Side chains at the interface of a minibinder for Enterococcus TnpV

The target is the TnpV protein from Enterococcus, or possibly one domain of it. The site is a stretch of helical surface and the loops beside it, and the binder is a helical miniprotein of 92 residues. All structures and outcomes here come from computation and may not reflect real binding.

Target sequence: MLELLSLKCLRKCCNISTRFTKNYKKRRKKIMNTPLLQMSNQKEFDQPLQDYGMIAKEYLKENYPFQYTNLMTEGDLMKYLHNLQECAINQEMNLEQQALKVNPYPNTENSLQLANHLKVIQSQVMEQVILEIQSQIDNP

Starting binder: MSPLRQKRLNKAVDVFFAEVEKLPDDQGSLESLEDIAGKLLPYARHAPEADYQRLLSLAARIFRAARSGNASPEEVREIKEELKDIMRSLKG

Here is the predicted structure of the unmutated complex.
Amino acid sequence: MLELLSLKCLRKCCNISTRFTKNYKKRRKKIMNTPLLQMSNQKEFDQPLQDYGMIAKEYLKENYPFQYTNLMTEGDLMKYLHNLQECAINQEMNLEQQALKVNPYPNTENSLQLANHLKVIQSQVMEQVILEIQSQIDNP
Amino acid sequence: MSPLRQKRLNKAVDVFFAEVEKLPDDQGSLESLEDIAGKLLPYARHAPEADYQRLLSLAARIFRAARSGNASPEEVREIKEELKDIMRSLKG
Repeated sequence: MLELLSLKCLRKCCNISTRFTKNYKKRRKKIMNTPLLQMSNQKEFDQPLQDYGMIAKEYLKENYPFQYTNLMTEGDLMKYLHNLQECAINQEMNLEQQALKVNPYPNTENSLQLANHLKVIQSQVMEQVILEIQSQIDNP
Repeated sequence: MSPLRQKRLNKAVDVFFAEVEKLPDDQGSLESLEDIAGKLLPYARHAPEADYQRLLSLAARIFRAARSGNASPEEVREIKEELKDIMRSLKG
């Protein structure tokens, strides 16, 4: 159940990101006429990658070096990776909410039990998000 | 905490802070406070340890108070103020 919901949610998020990437190339041609919004987006893409973005970068580089080099040559690598990273963090948060609905916090006054419950959920969510990042790179 | 997670936490704090401010100081609010604290915990796990531990302790207190059915208005107000203070500390 959770894995099926997770695959559907990330695929929708990454499909929007993929459409954004394709539409961004079209909008680059239009954007010669509409500069303001693109400047804001480019500033965000100059930021260092976080954990999920670095995982995506290494997976792409190791498994799809031609695509990696093409994105780098076209100047689109960091935009692509930042979009995947943002989707991954959003999916992490969605999956955490869904997992906590299915497995609510225990009815306890013991804060250690609350923390352990959350640790287990977040570990499972992170593993699932990494698999979904790899699947998205495999099947864009 | 990563900047992207901090950005998402800041948005969540803005919403939850407003929700907490609207809640009356009575037993009926504890279910909502429990829900808000529980939703903040995943974000707080990535925050400085002191903030995370404060929220964990408060969440446990809210769970107990909600189940008791006997929380005073003063206890509910104390919980609300502590939760808001933690949220201010979590916000970048």

The binder's first helix lies against target residues Q85 to M93. Its second and third helices meet the target's Y105 to E109 loop and the helix running from S111 to Q122. Substitutions are always in the binder, and each design is compared with the incumbent, the best so far.

We begin with G38V in the second helix, where the glycine backbone hydrogen bonds to target Y105. I'd call it a heavy loser for predicted binding. V38 touches target L100 instead, the bond is gone, and binder R67 no longer rests against target N107. A branched side chain probably prevents the close approach that glycine allows.

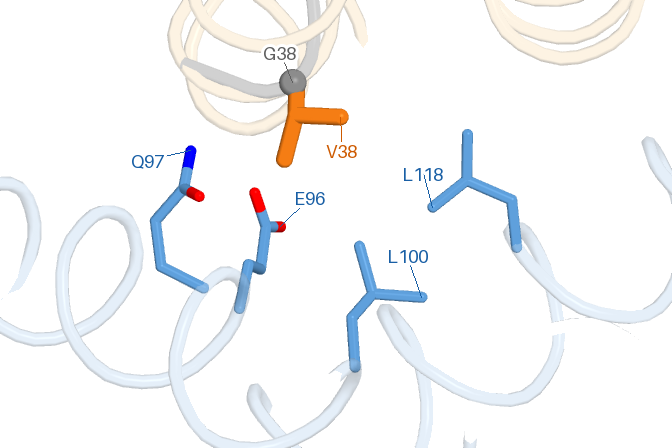
G38V near target E96, Q97, L100 and L118, with the old binder overlaid on the new pose, the old residue in gray, the new in orange and the target's in blue. Only one of the repeated predictions is pictured each time, with dashes for its possible hydrogen bonds; some don't hold up in repeat predictions, and the text doesn't count them.

Next come L4V and P42S together. L4 sits against target Q85, E86 and I89, while P42 touches target L118 and makes a backbone hydrogen bond to Q122. The pair renders the binder less sticky in the model. V4 misses Q85, and S42 trades the proline's contacts for hydrogen bonds to target E96 and Q97. Those polar links may not repay the lost nonpolar contact, though either substitution could be responsible.

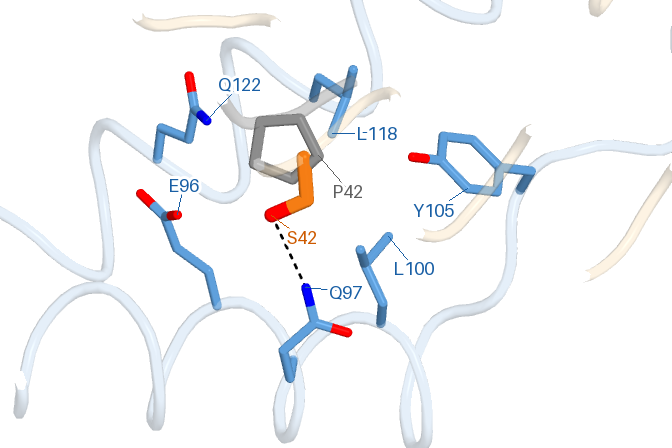
P42S among target E96, Q97, L118 and Q122.

P42D replaces the same proline and comes with F63L, at a third-helix ring that touches target Y105 and L114. With both installed, the binder is predicted to be far inferior, and no reliable complex emerges. A charge beside L118 and a smaller side chain beside L114 are both plausible causes.

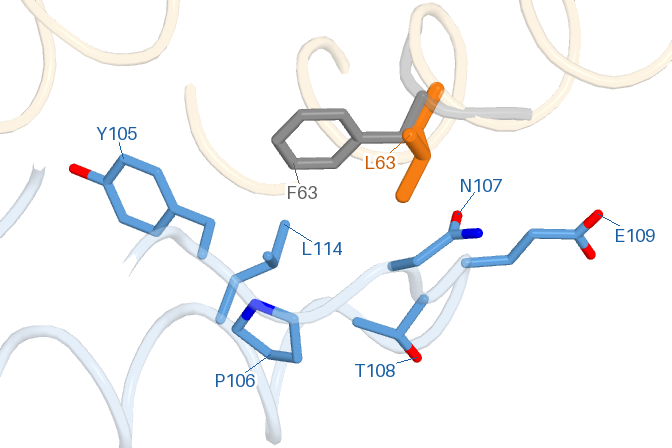
F63L overlaid on the incumbent's pose, near target Y105, N107 and L114.

L4Q changes only the leucine lying against target Q85, E86 and I89. Computed binding suffers badly. Q4 keeps just E86, and the distant contact of binder R67 with target N107 loosens too. I suspect a polar amide is a poor partner for the hydrocarbon of I89.

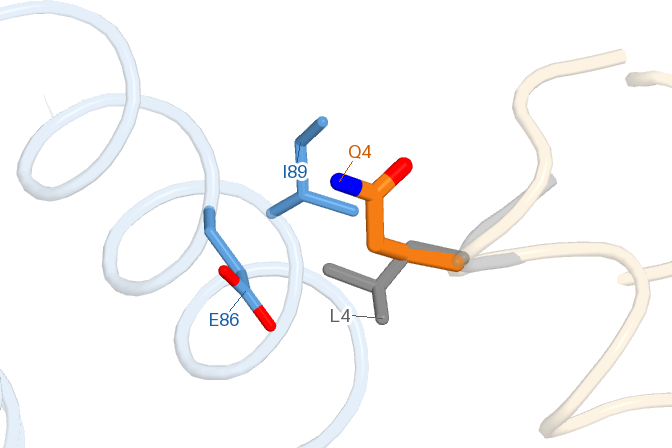
L4Q beside target E86 and I89, with the old binder overlaid on the new pose.

R8K and R64K swap two arginines for lysines. R8 hydrogen bonds to target N90 and touches M93, and R64 forms a salt bridge with target E109. On a quick pass, the pair seems to help predicted binding, and it becomes the incumbent. K8 keeps both contacts, while K64 touches E109 without the bridge. Binder F63 shifts from target Y105 to N107, and L4 leaves Q85. These contacts don't explain the gain, and neither lysine can be credited alone.

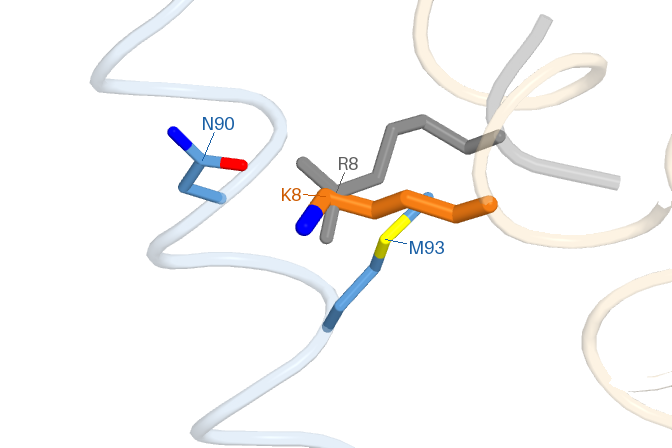
R8K beside target N90 and M93.

P42W puts a large ring in place of the proline at target L118 and Q122. Due to this substitution, the modelled interaction is severely undermined, with no dependable placement of the binder. Tryptophan is probably too bulky, and it also gives up proline's backbone constraint.

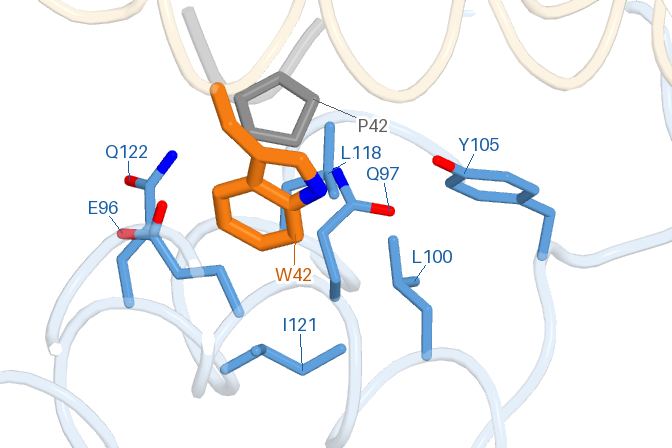
P42W among target L100, Y105, L118 and Q122.

The next design combines R5E and G38R. In the incumbent, R5 lies on target I89 and M93 and forms a salt bridge with E92, while G38 bonds to Y105. I'd call the pair a big loser in the prediction. The binder docks differently, with E5 at target Q50 and R38 touching L118 and pairing with E96. Repulsion from E92 or crowding at position 38 could each dislodge the original arrangement.

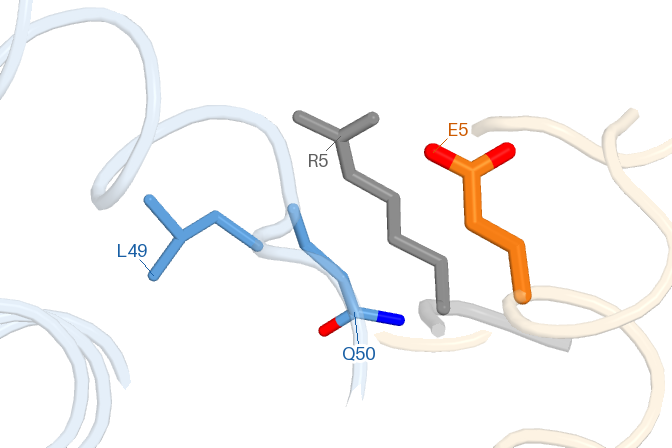
R5E near target L49 and Q50, with the old binder overlaid on the new pose.

A60H enlarges a third-helix alanine tucked against target E109 and S111. It renders the binder far less sticky by computation, and the model cannot settle on a complex. The likely reason is that a ring won't fit where the target's loop turns into a helix.

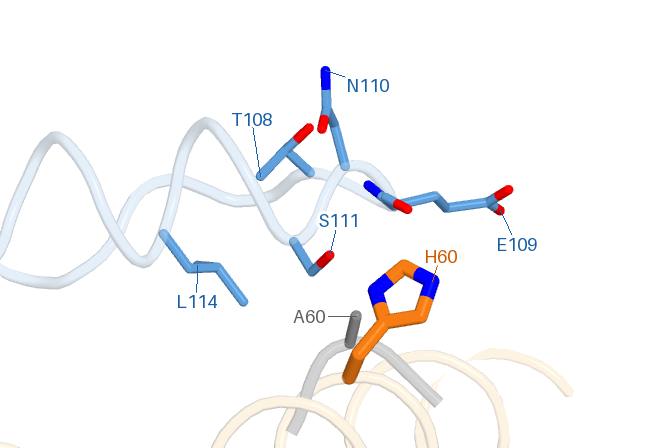
A60H near target E109, N110, S111 and L114.

K8M removes the charge from the lysine that bonds to target N90 and touches M93. With it installed, the binder is expected to be about equivalent, so K8 stays. M8 loses the hydrogen bond but lies against target I89 and M93. Added nonpolar contact may offset that loss and two others, binder R5 with M93 and P42 with Q122.

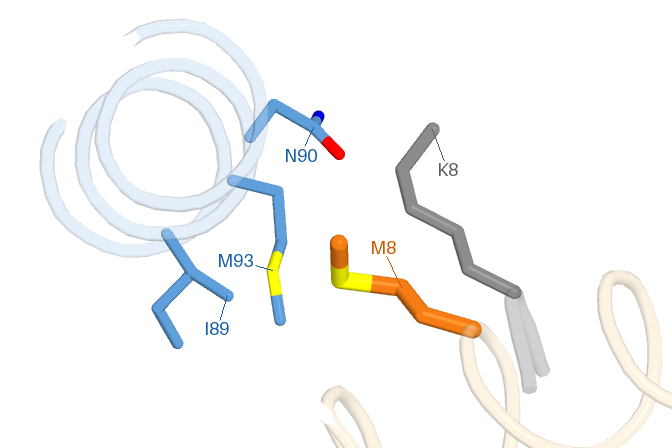
K8M beside target I89, N90 and M93.

A59G and F63E alter neighbors on the third helix. A59 only grazes target L114, and F63 rests on N107 and L114. Together they hurt predicted binding greatly, leaving no trustworthy pose. Glycine tends to destabilize helices, and glutamate puts an acid near nonpolar L114 and acidic E109, so either could be at fault.

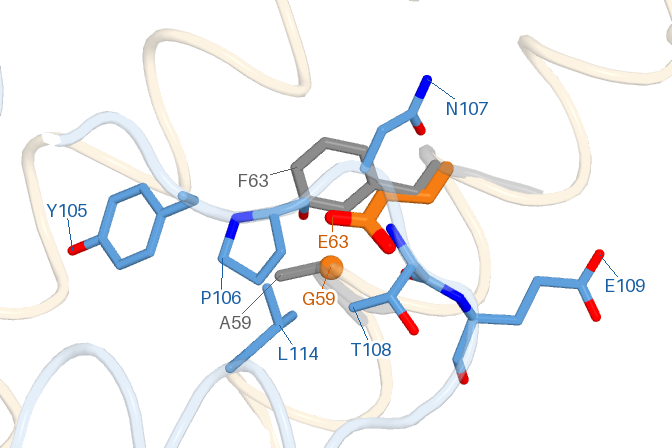
F63E and A59G overlaid on the incumbent's pose, near target Y105, N107, E109 and L114.

G38S revisits the glycine bonded to target Y105, alongside R45H, at an arginine that touches target L118 and hydrogen bonds to Q122. At first look, the pair seems to hurt modelled binding. Yet S38 keeps the backbone bond and also leans on Y105, and H45 keeps the arginine's partners. The contacts offer no clear explanation.

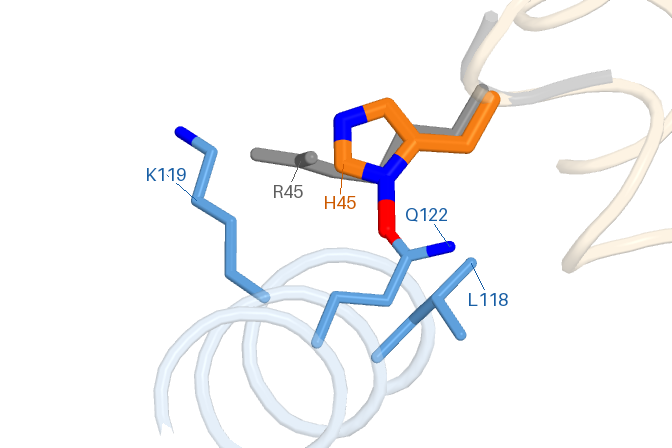
R45H beside target L118, K119 and Q122.

L41E replaces the second-helix leucine resting on target Y105. Because of it, the predicted interaction is badly weakened, and no convincing complex forms. Burying a carboxylate in the nonpolar patch around Y105 would probably cost too much lost hydration.

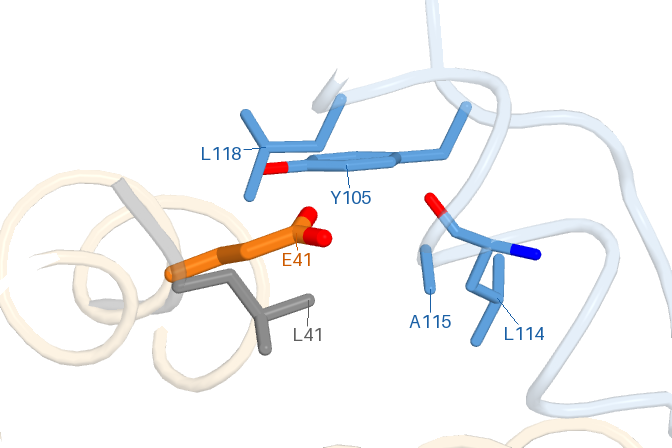
L41E overlaid on the incumbent's pose, near target Y105, L114, A115 and L118.

R5H changes only the arginine that covers target I89 and M93 and pairs with E92. I'd call this one a loser for expected binding. H5 keeps all three partners, but the salt bridge becomes a hydrogen bond. Binder P42 also loses its bond to Q122, and F63 moves from N107 to Y105. Histidine is mostly neutral, so the missing charge is a likely cause.

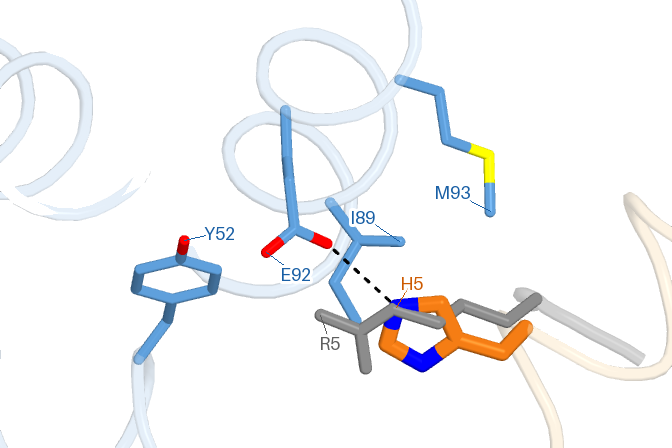
R5H beside target I89, E92 and M93.

L56F and A60L both add bulk to the third helix, where L56 touches target L114 and A115 and A60 touches E109 and S111. They make the binder much less sticky in the prediction. F56 adds target S111 and L60 adds L114, but binder Y52 leaves target L118, F63 leaves N107, and R67 loses its bond to the N107 backbone. The bulk may lever the helix out of place, which would fit A60H, though the two effects can't be separated.

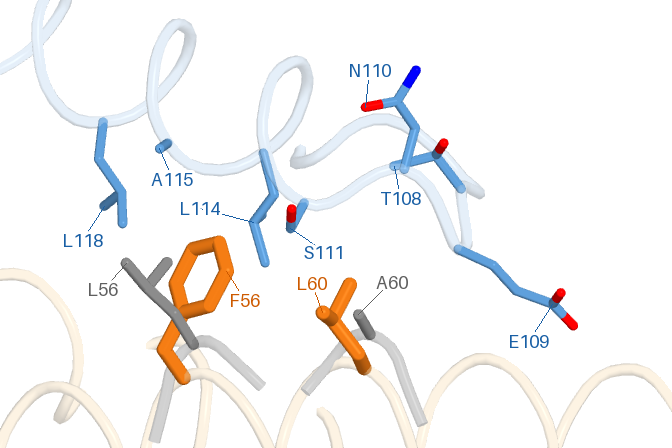
A60L and L56F near target E109, S111, L114 and A115.

L4M alters the leucine that now touches target E86 and I89. With methionine there, the binder should be roughly equivalent by computation, and L4 stays. M4 keeps both contacts, presumably because it is similarly sized and nonpolar, unlike glutamine.

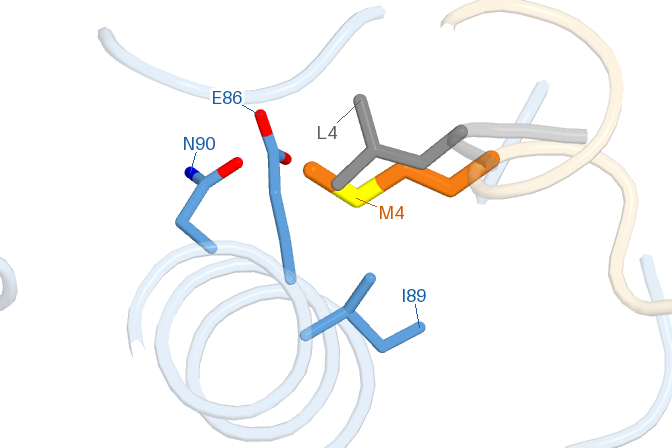
L4M beside target E86, I89 and N90.

A59L lengthens the alanine that just brushes target L114. It helps predicted binding, and this design becomes the incumbent. L59 reaches both Y105 and L114 on the target, while binder L41 gains L118 and F63 regains Y105. Leucine appears to fill a gap and join its neighbors into one hydrophobic cluster.

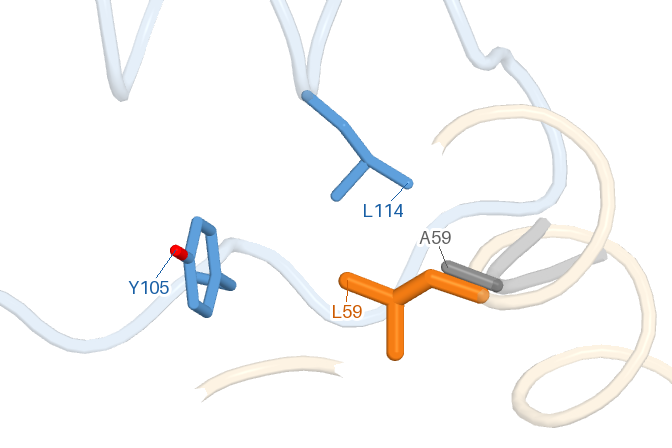
A59L beside target Y105 and L114.

S57A removes the hydroxyl from a third-helix serine that hardly reaches target S111. It looks neutral for modelled binding, so S57 stays. A57 is just as marginal a contact, which suggests that this position contributes little.

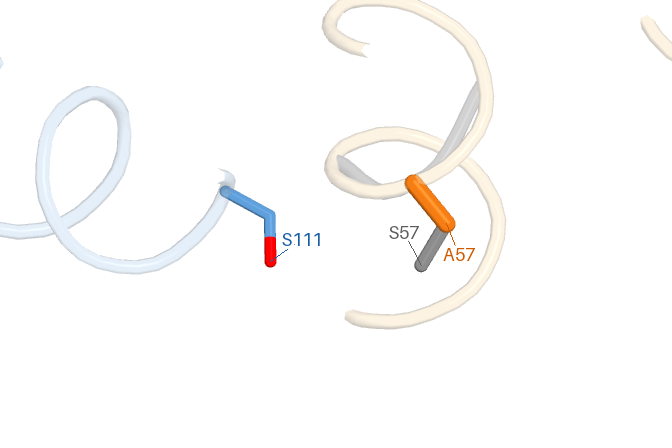
S57A near target S111.

The best design overall carries R8K, R64K and A59L. It is predicted to bind better than the starting binder, with a confidently modelled interface.

Final binder: MSPLRQKKLNKAVDVFFAEVEKLPDDQGSLESLEDIAGKLLPYARHAPEADYQRLLSLLARIFKAARSGNASPEEVREIKEELKDIMRSLKG

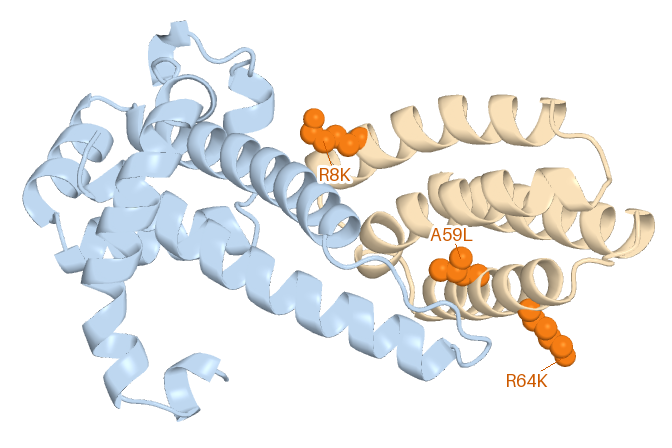
The final complex, with the target in pale blue, the binder in pale orange and the side chains that differ from the start as orange spheres.

So what does this target want? The predictions favor hydrophobic cover for its Y105, L114 and L118, supplied by binder L41, P42, L56, L59 and F63. Leucine beats alanine at 59, but nearby space looks tight, so keep glycine at 38, proline at 42 and alanine at 60. Avoid acids in this cluster and extra bulk at those three positions.

On the first helix, the predictions favor leucine or methionine at 4 against target I89, and arginine at 5 for target E92. Position 8 accepts lysine or methionine beside target M93. Around the rim, the favored design keeps R45 bonded to target Q122, K64 against E109, and R67 bonded to N107 and paired with E109, though none of those three is tested alone.